Side-chain substitutions in a nanobody against a Paenibacillus flavodoxin-like protein

A lysine flanked by hydrophobic residues marked the binding site on the target, a flavodoxin-like domain-containing protein from Paenibacillus. Nothing was tested at the bench: all structures and effects on binding were computed predictions. Numbering ran sequentially along each chain, without an antibody scheme.

Target sequence: MITKAIYYFSLTGKTAALVEDINQQDFPVIRLNNKDPKQFEFGNEEVIVIGSPTYGRGVPPMYFKQIINELRSLTGRKIGLFGSGNTIYGEDFCGAIDTLEELLKQNNEIIFKYKFEGYPTDKVKNKFYEMLKLD

Starting nanobody sequence: EVKLVESGGGLVQPGGSLRLSCAASGSISRFLFIGWYRQTPGKQRDLVADILKRIGTNYGDSVKGRFTISRDNTKNTVYLQMNSLKPEDTAVYYCYGEDLGGREYWGQGTQVTVSS

That lysine, target K65, formed a salt bridge with binder D50 and a hydrogen bond with framework Y37. The binder's CDR1 rested on target K65 and I68, while CDR2 covered P61, M62 and F64 and reached the helix carrying A96, T99 and E102. CDR3 engaged target R72, E102 and L103.

The first candidate carried K53→R in CDR2. With it included, the binder was predicted to fall far short of the starting design. K53 had made a backbone hydrogen bond to target T99 and a salt bridge to E102, whereas the variant could not be docked reliably. Arginine kept the charge, so its larger, flatter tip may have fitted poorly.

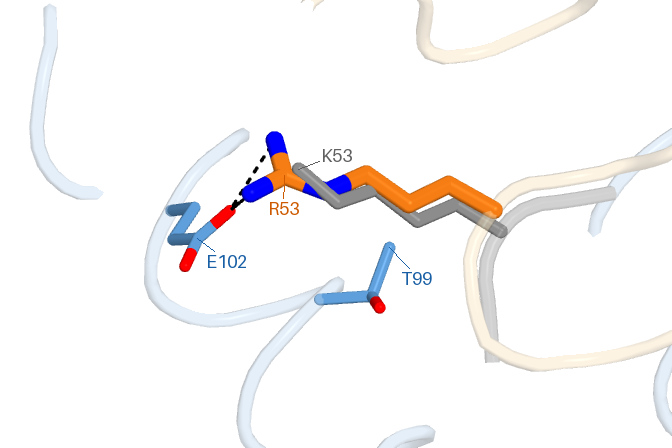
K53→R beside target T99 and E102, with the old side chain gray, the new one orange and target residues blue. Only one of the repeated predictions is pictured each time, with dashes for its possible hydrogen bonds; the text counts only contacts that most of the models share.

With L52→Y in CDR2 and L100→I in CDR3, the binder was expected to bind far worse than the starting design. L52 had lain against target P61 and F64, and L100 against E102 and L103, with a backbone hydrogen bond to R72. No dependable complex emerged. Either tyrosine's bulk or isoleucine's branching near the backbone could have interfered.

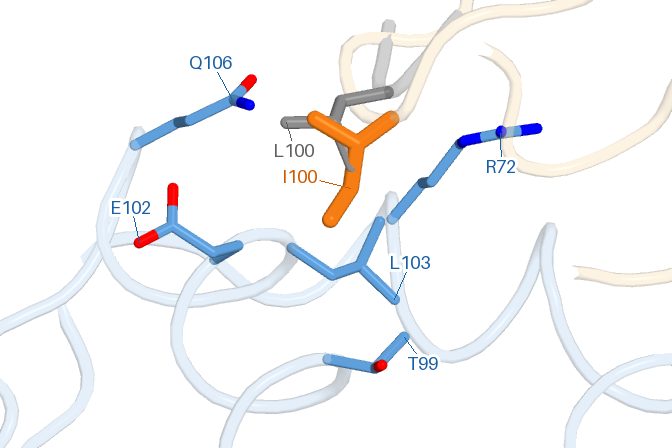
L100→I near target R72, E102 and L103.

Under R54→G and N58→D, both in CDR2, predicted binding was severely impaired. R54 had contacted target G95 and D98 and paired with E102. N58 had touched P61 and M62 and hydrogen-bonded to the M62 backbone. The variant's placement was uncertain. Losing a salt bridge and bringing a negative charge to a nonpolar patch were both possible causes.

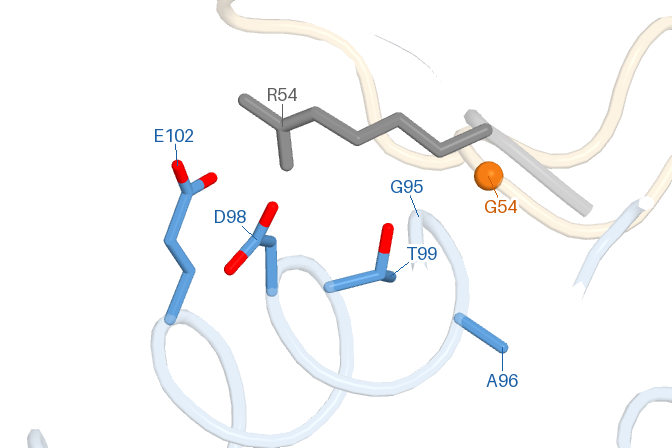
R54→G near target G95, D98 and E102.

Relative to the starting design, E98→Q in CDR3 made a much poorer binder in the model. E98 had formed a salt bridge with target R72, and the variant had no well-defined binding mode. Glutamine is nearly the same size but neutral, which suggested that the charge mattered.

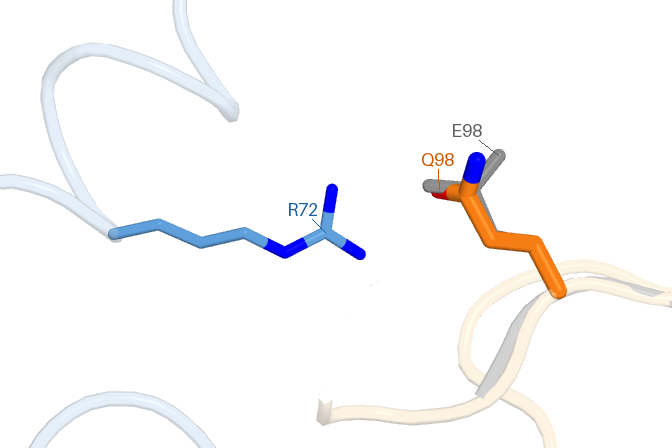
E98→Q near target R72, with the variant overlaid on the earlier design's pose.

L52→V in CDR2 with G102→L in CDR3 was predicted to be strongly detrimental. Binder L52 had covered target P61 and F64, while binder G102 only grazed R72. The model could not position this variant. Valine may have been too short, or leucine may have restricted a loop that relied on glycine's flexibility.

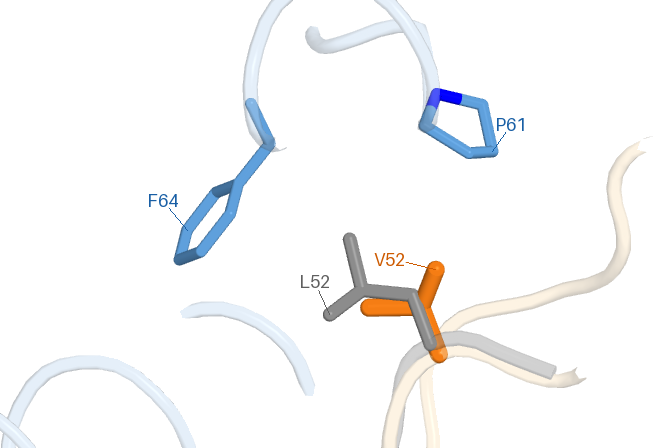
L52→V near target P61 and F64, superimposed on the earlier design's pose.

With E104→Q in CDR3, the binder was predicted to outperform the starting design. Neither side chain touched the target consistently, and the salt bridge from binder R54 to target E102 disappeared, so the contacts did not explain the gain. This candidate became the best design so far.

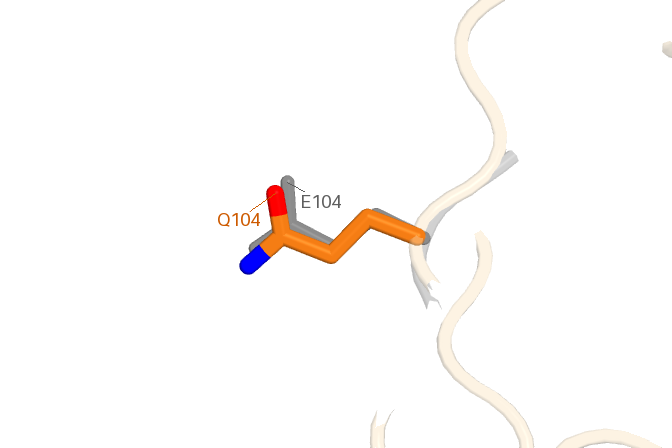
E104→Q, with no target residue close enough to be drawn.

With L52→I and T57→I added in CDR2, the binder was expected to bind better than the best design so far. I52 still lay on target P61 and F64, and I57, like the threonine, only brushed P61. Binder L32 and F33 gained contact with target F64. Binder R54 switched its salt bridge from target D98 to E102, and binder I55 lost contact with P61. Closer packing around F64 may have helped, though neither substitution could be credited alone. Both were carried forward.

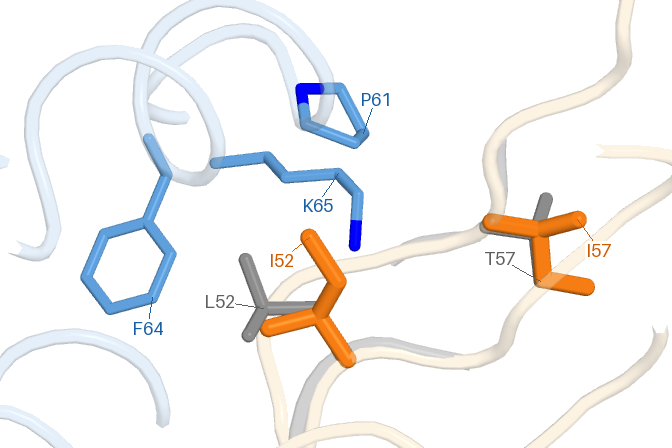
L52→I and T57→I near target P61, F64 and K65.

Under F33→Y in CDR1, G56→V in CDR2 and D99→A in CDR3, modelled binding dropped sharply. Binder F33 had rested on target F64, K65 and I68, binder G56 had skimmed target Y55 and P61, and binder D99 had made a backbone hydrogen bond to R72. No reliable structure showed whether the added hydroxyl, the lost glycine or the removed charge was responsible.

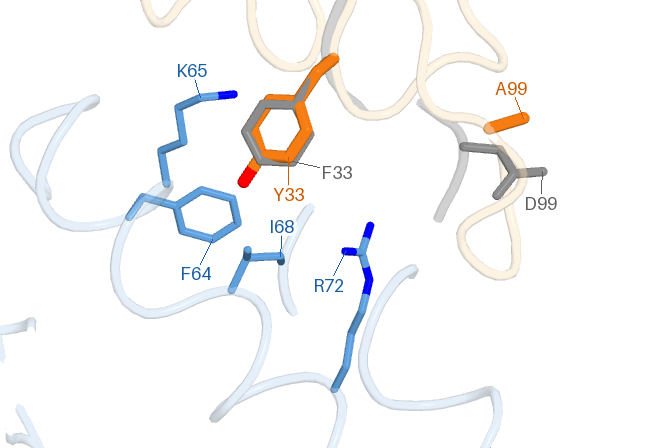
F33→Y and D99→A near target F64, K65, I68 and R72, overlaid on the earlier design's pose.

Relative to the best design so far, G56→S alone in CDR2 made a far weaker predicted binder. The glycine had only lightly touched target Y55 and P61, yet the variant could not be placed with confidence. The loop may have needed a backbone shape or a close approach that only glycine allowed, which would also have disfavored the earlier valine.

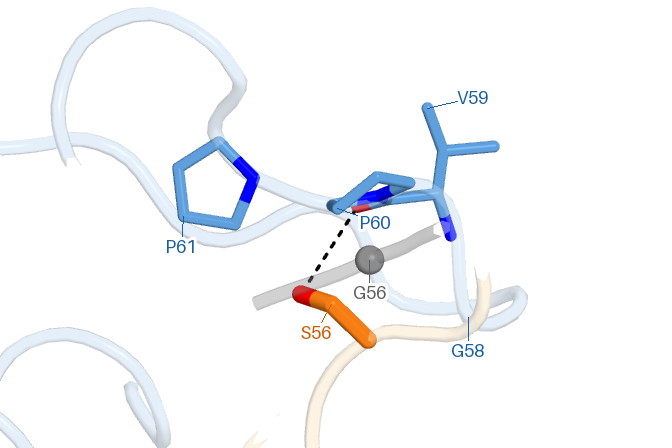
Binder G56→S near target G58, V59, P60 and P61.

D50→Y in CDR2 with E98→I in CDR3 was judged by the model to be highly detrimental. The two acids had paired with target K65 and R72, respectively, and the variant yielded no convincing complex. Both basic residues were probably left without a countercharge, although the two effects could not be separated.

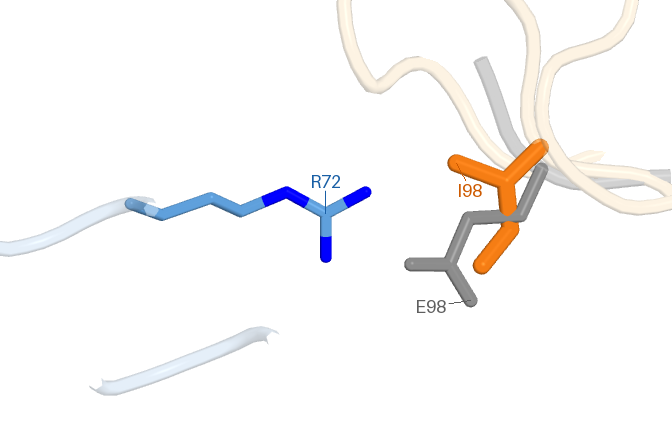
E98→I near target R72, shown on the earlier design's pose.

As long as it carried L32→V in CDR1, I52→H in CDR2 and E98→M in CDR3, the binder was predicted to trail the best design so far by a wide margin. L32 had contacted target F64 and I68, I52 had contacted P61 and F64, and E98 had paired with R72. The docking was unresolved. Losing that charge again may have sufficed, though a shorter side chain and a polar ring could also have loosened the hydrophobic packing.

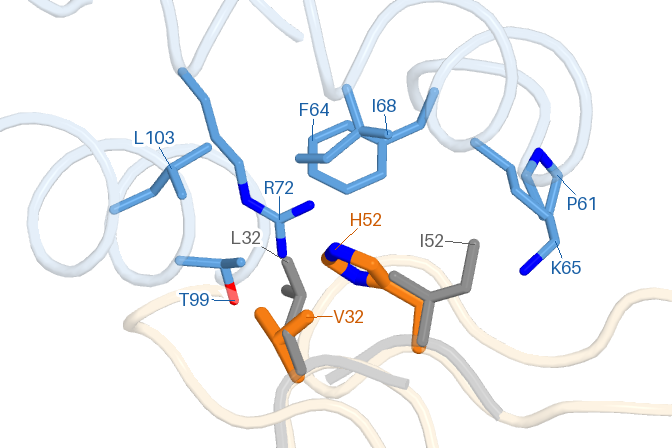
I52→H and L32→V near target P61, F64 and I68, superimposed on the earlier design's pose.

With R54→G and N58→L in CDR2 and L100→M in CDR3, the binder was expected to bind better than the best design so far. G54 gave up arginine's contacts, including the salt bridge to target E102, but formed a backbone-to-backbone hydrogen bond with A96. L58 kept nonpolar contact with target M62 while losing asparagine's hydrogen bond and its contact with P61. M100 reproduced leucine's contacts, and binder I55 lost touch with target T99.

Glycine may have let the loop approach the helix, and leucine plausibly suited M62. The earlier setback with R54→G might therefore have come from its partner N58→D, although the backgrounds differed. All three substitutions were kept, with their individual contributions unknown.

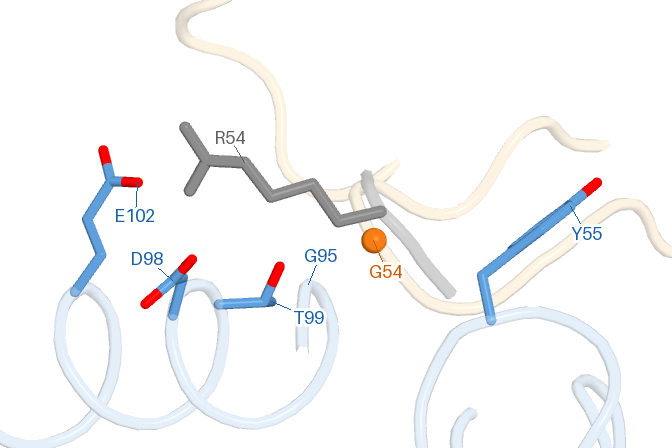
R54→G near target Y55, G95, D98, T99 and E102.

Under I57→L in CDR2 and M100→Y in CDR3, predicted binding was roughly preserved. L57 stayed peripheral, grazing target Y55 as well as P61. Y100 retained the backbone hydrogen bond to target R72 and the packing on E102 and L103, suggesting room for a ring, while binder K53 lost its salt bridge to E102. Neither substitution was adopted.

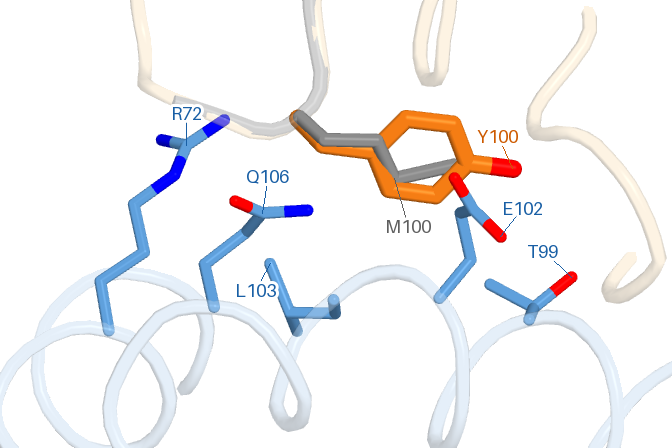
M100→Y near target R72, E102, L103 and Q106.

Relative to the best design so far, D50→E in CDR2 made an approximately equivalent binder in the model. The longer acid still paired with target K65, so the exact reach appeared unimportant. Aspartate was retained.

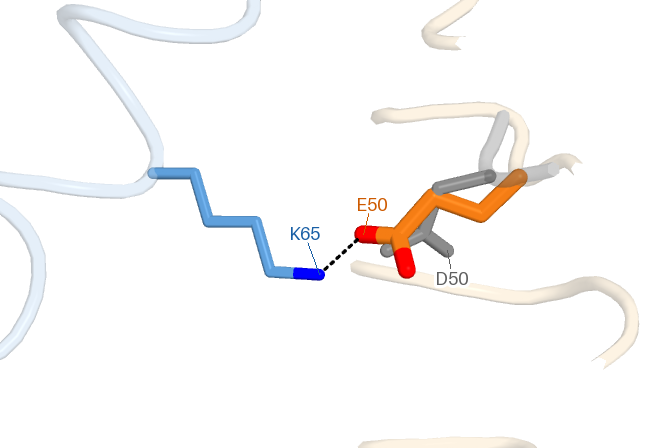
D50→E beside target K65.

F33→L in CDR1, together with I52→V and L58→I in CDR2, was predicted to be very detrimental. F33 had spanned target F64, K65 and I68, I52 had lain on P61 and F64, and L58 on M62. No trustworthy arrangement was found. All three replacements were hydrophobic, so reduced size or altered shape may have spoiled the fit.

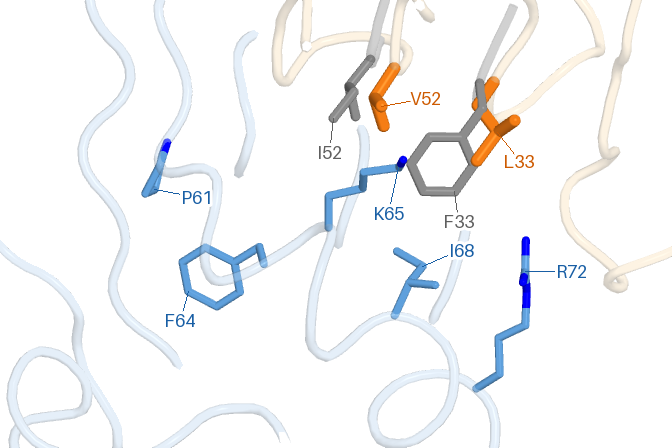
F33→L and I52→V near target P61, F64, K65 and I68.

With F33→Y in CDR1 and D99→Y in CDR3, the binder was predicted to bind far less well than the best design so far. The variant lacked a dependable structure to compare with F33's packing on target F64, K65 and I68 or D99's backbone hydrogen bond to R72. Both candidates containing F33→Y also replaced D99, so the two positions could not be disentangled.

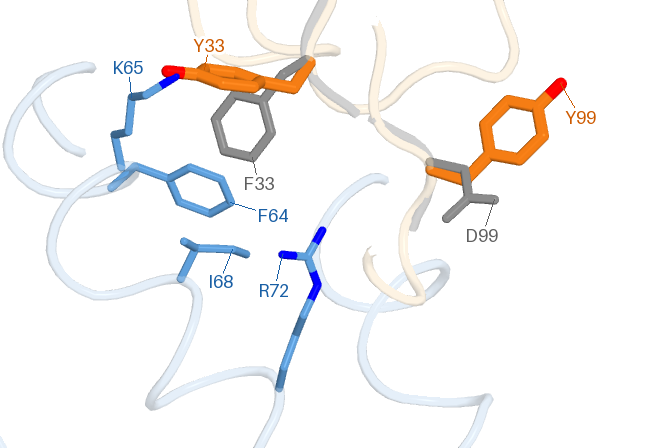
F33→Y and D99→Y near target F64, K65, I68 and R72, overlaid on the earlier design's pose.

The best design overall carried L52→I, R54→G, T57→I, N58→L, L100→M and E104→Q. It was predicted to bind far better than the starting design, with a confidently modelled interface.

Final nanobody sequence: EVKLVESGGGLVQPGGSLRLSCAASGSISRFLFIGWYRQTPGKQRDLVADIIKGIGILYGDSVKGRFTISRDNTKNTVYLQMNSLKPEDTAVYYCYGEDMGGRQYWGQGTQVTVSS

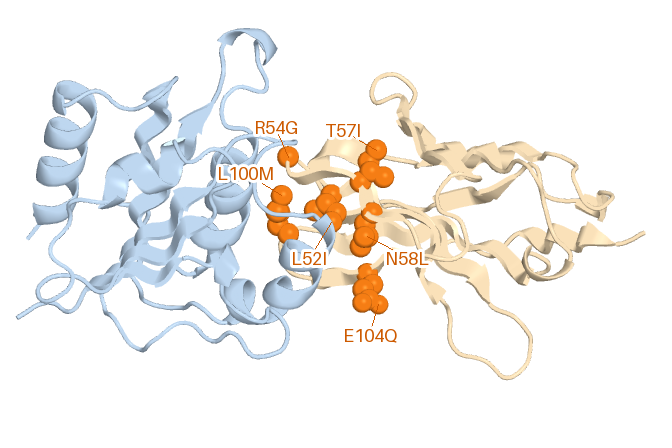
The final complex, with the target pale blue, the binder pale orange and side chains differing from the start as orange spheres.

The predictions favored acidic partners for the target's two basic residues: aspartate or glutamate at binder position 50 for K65, supported by Y37, and glutamate at 98 for R72. They also favored hydrophobic cover for target P61, M62, F64 and I68, supplied by binder L32, F33, I52, I55 and L58. Along the helix from target A96 to L103, the preferred binder offered backbone hydrogen bonds from G54 and K53, a lysine to pair with E102, and a large, mostly nonpolar side chain at 100, where methionine and tyrosine appeared comparable. Neutral glutamine was preferred to glutamate at binder 104, for reasons the contacts left unexplained.

The clearest changes to avoid, each predicted to be harmful on its own, were neutralizing binder E98, putting arginine at 53 and giving G56 even a small side chain. Replacing binder F33 or D99, placing valine or a ring at 52, and putting an acid at 58 were also disfavored, but only in combination with other substitutions.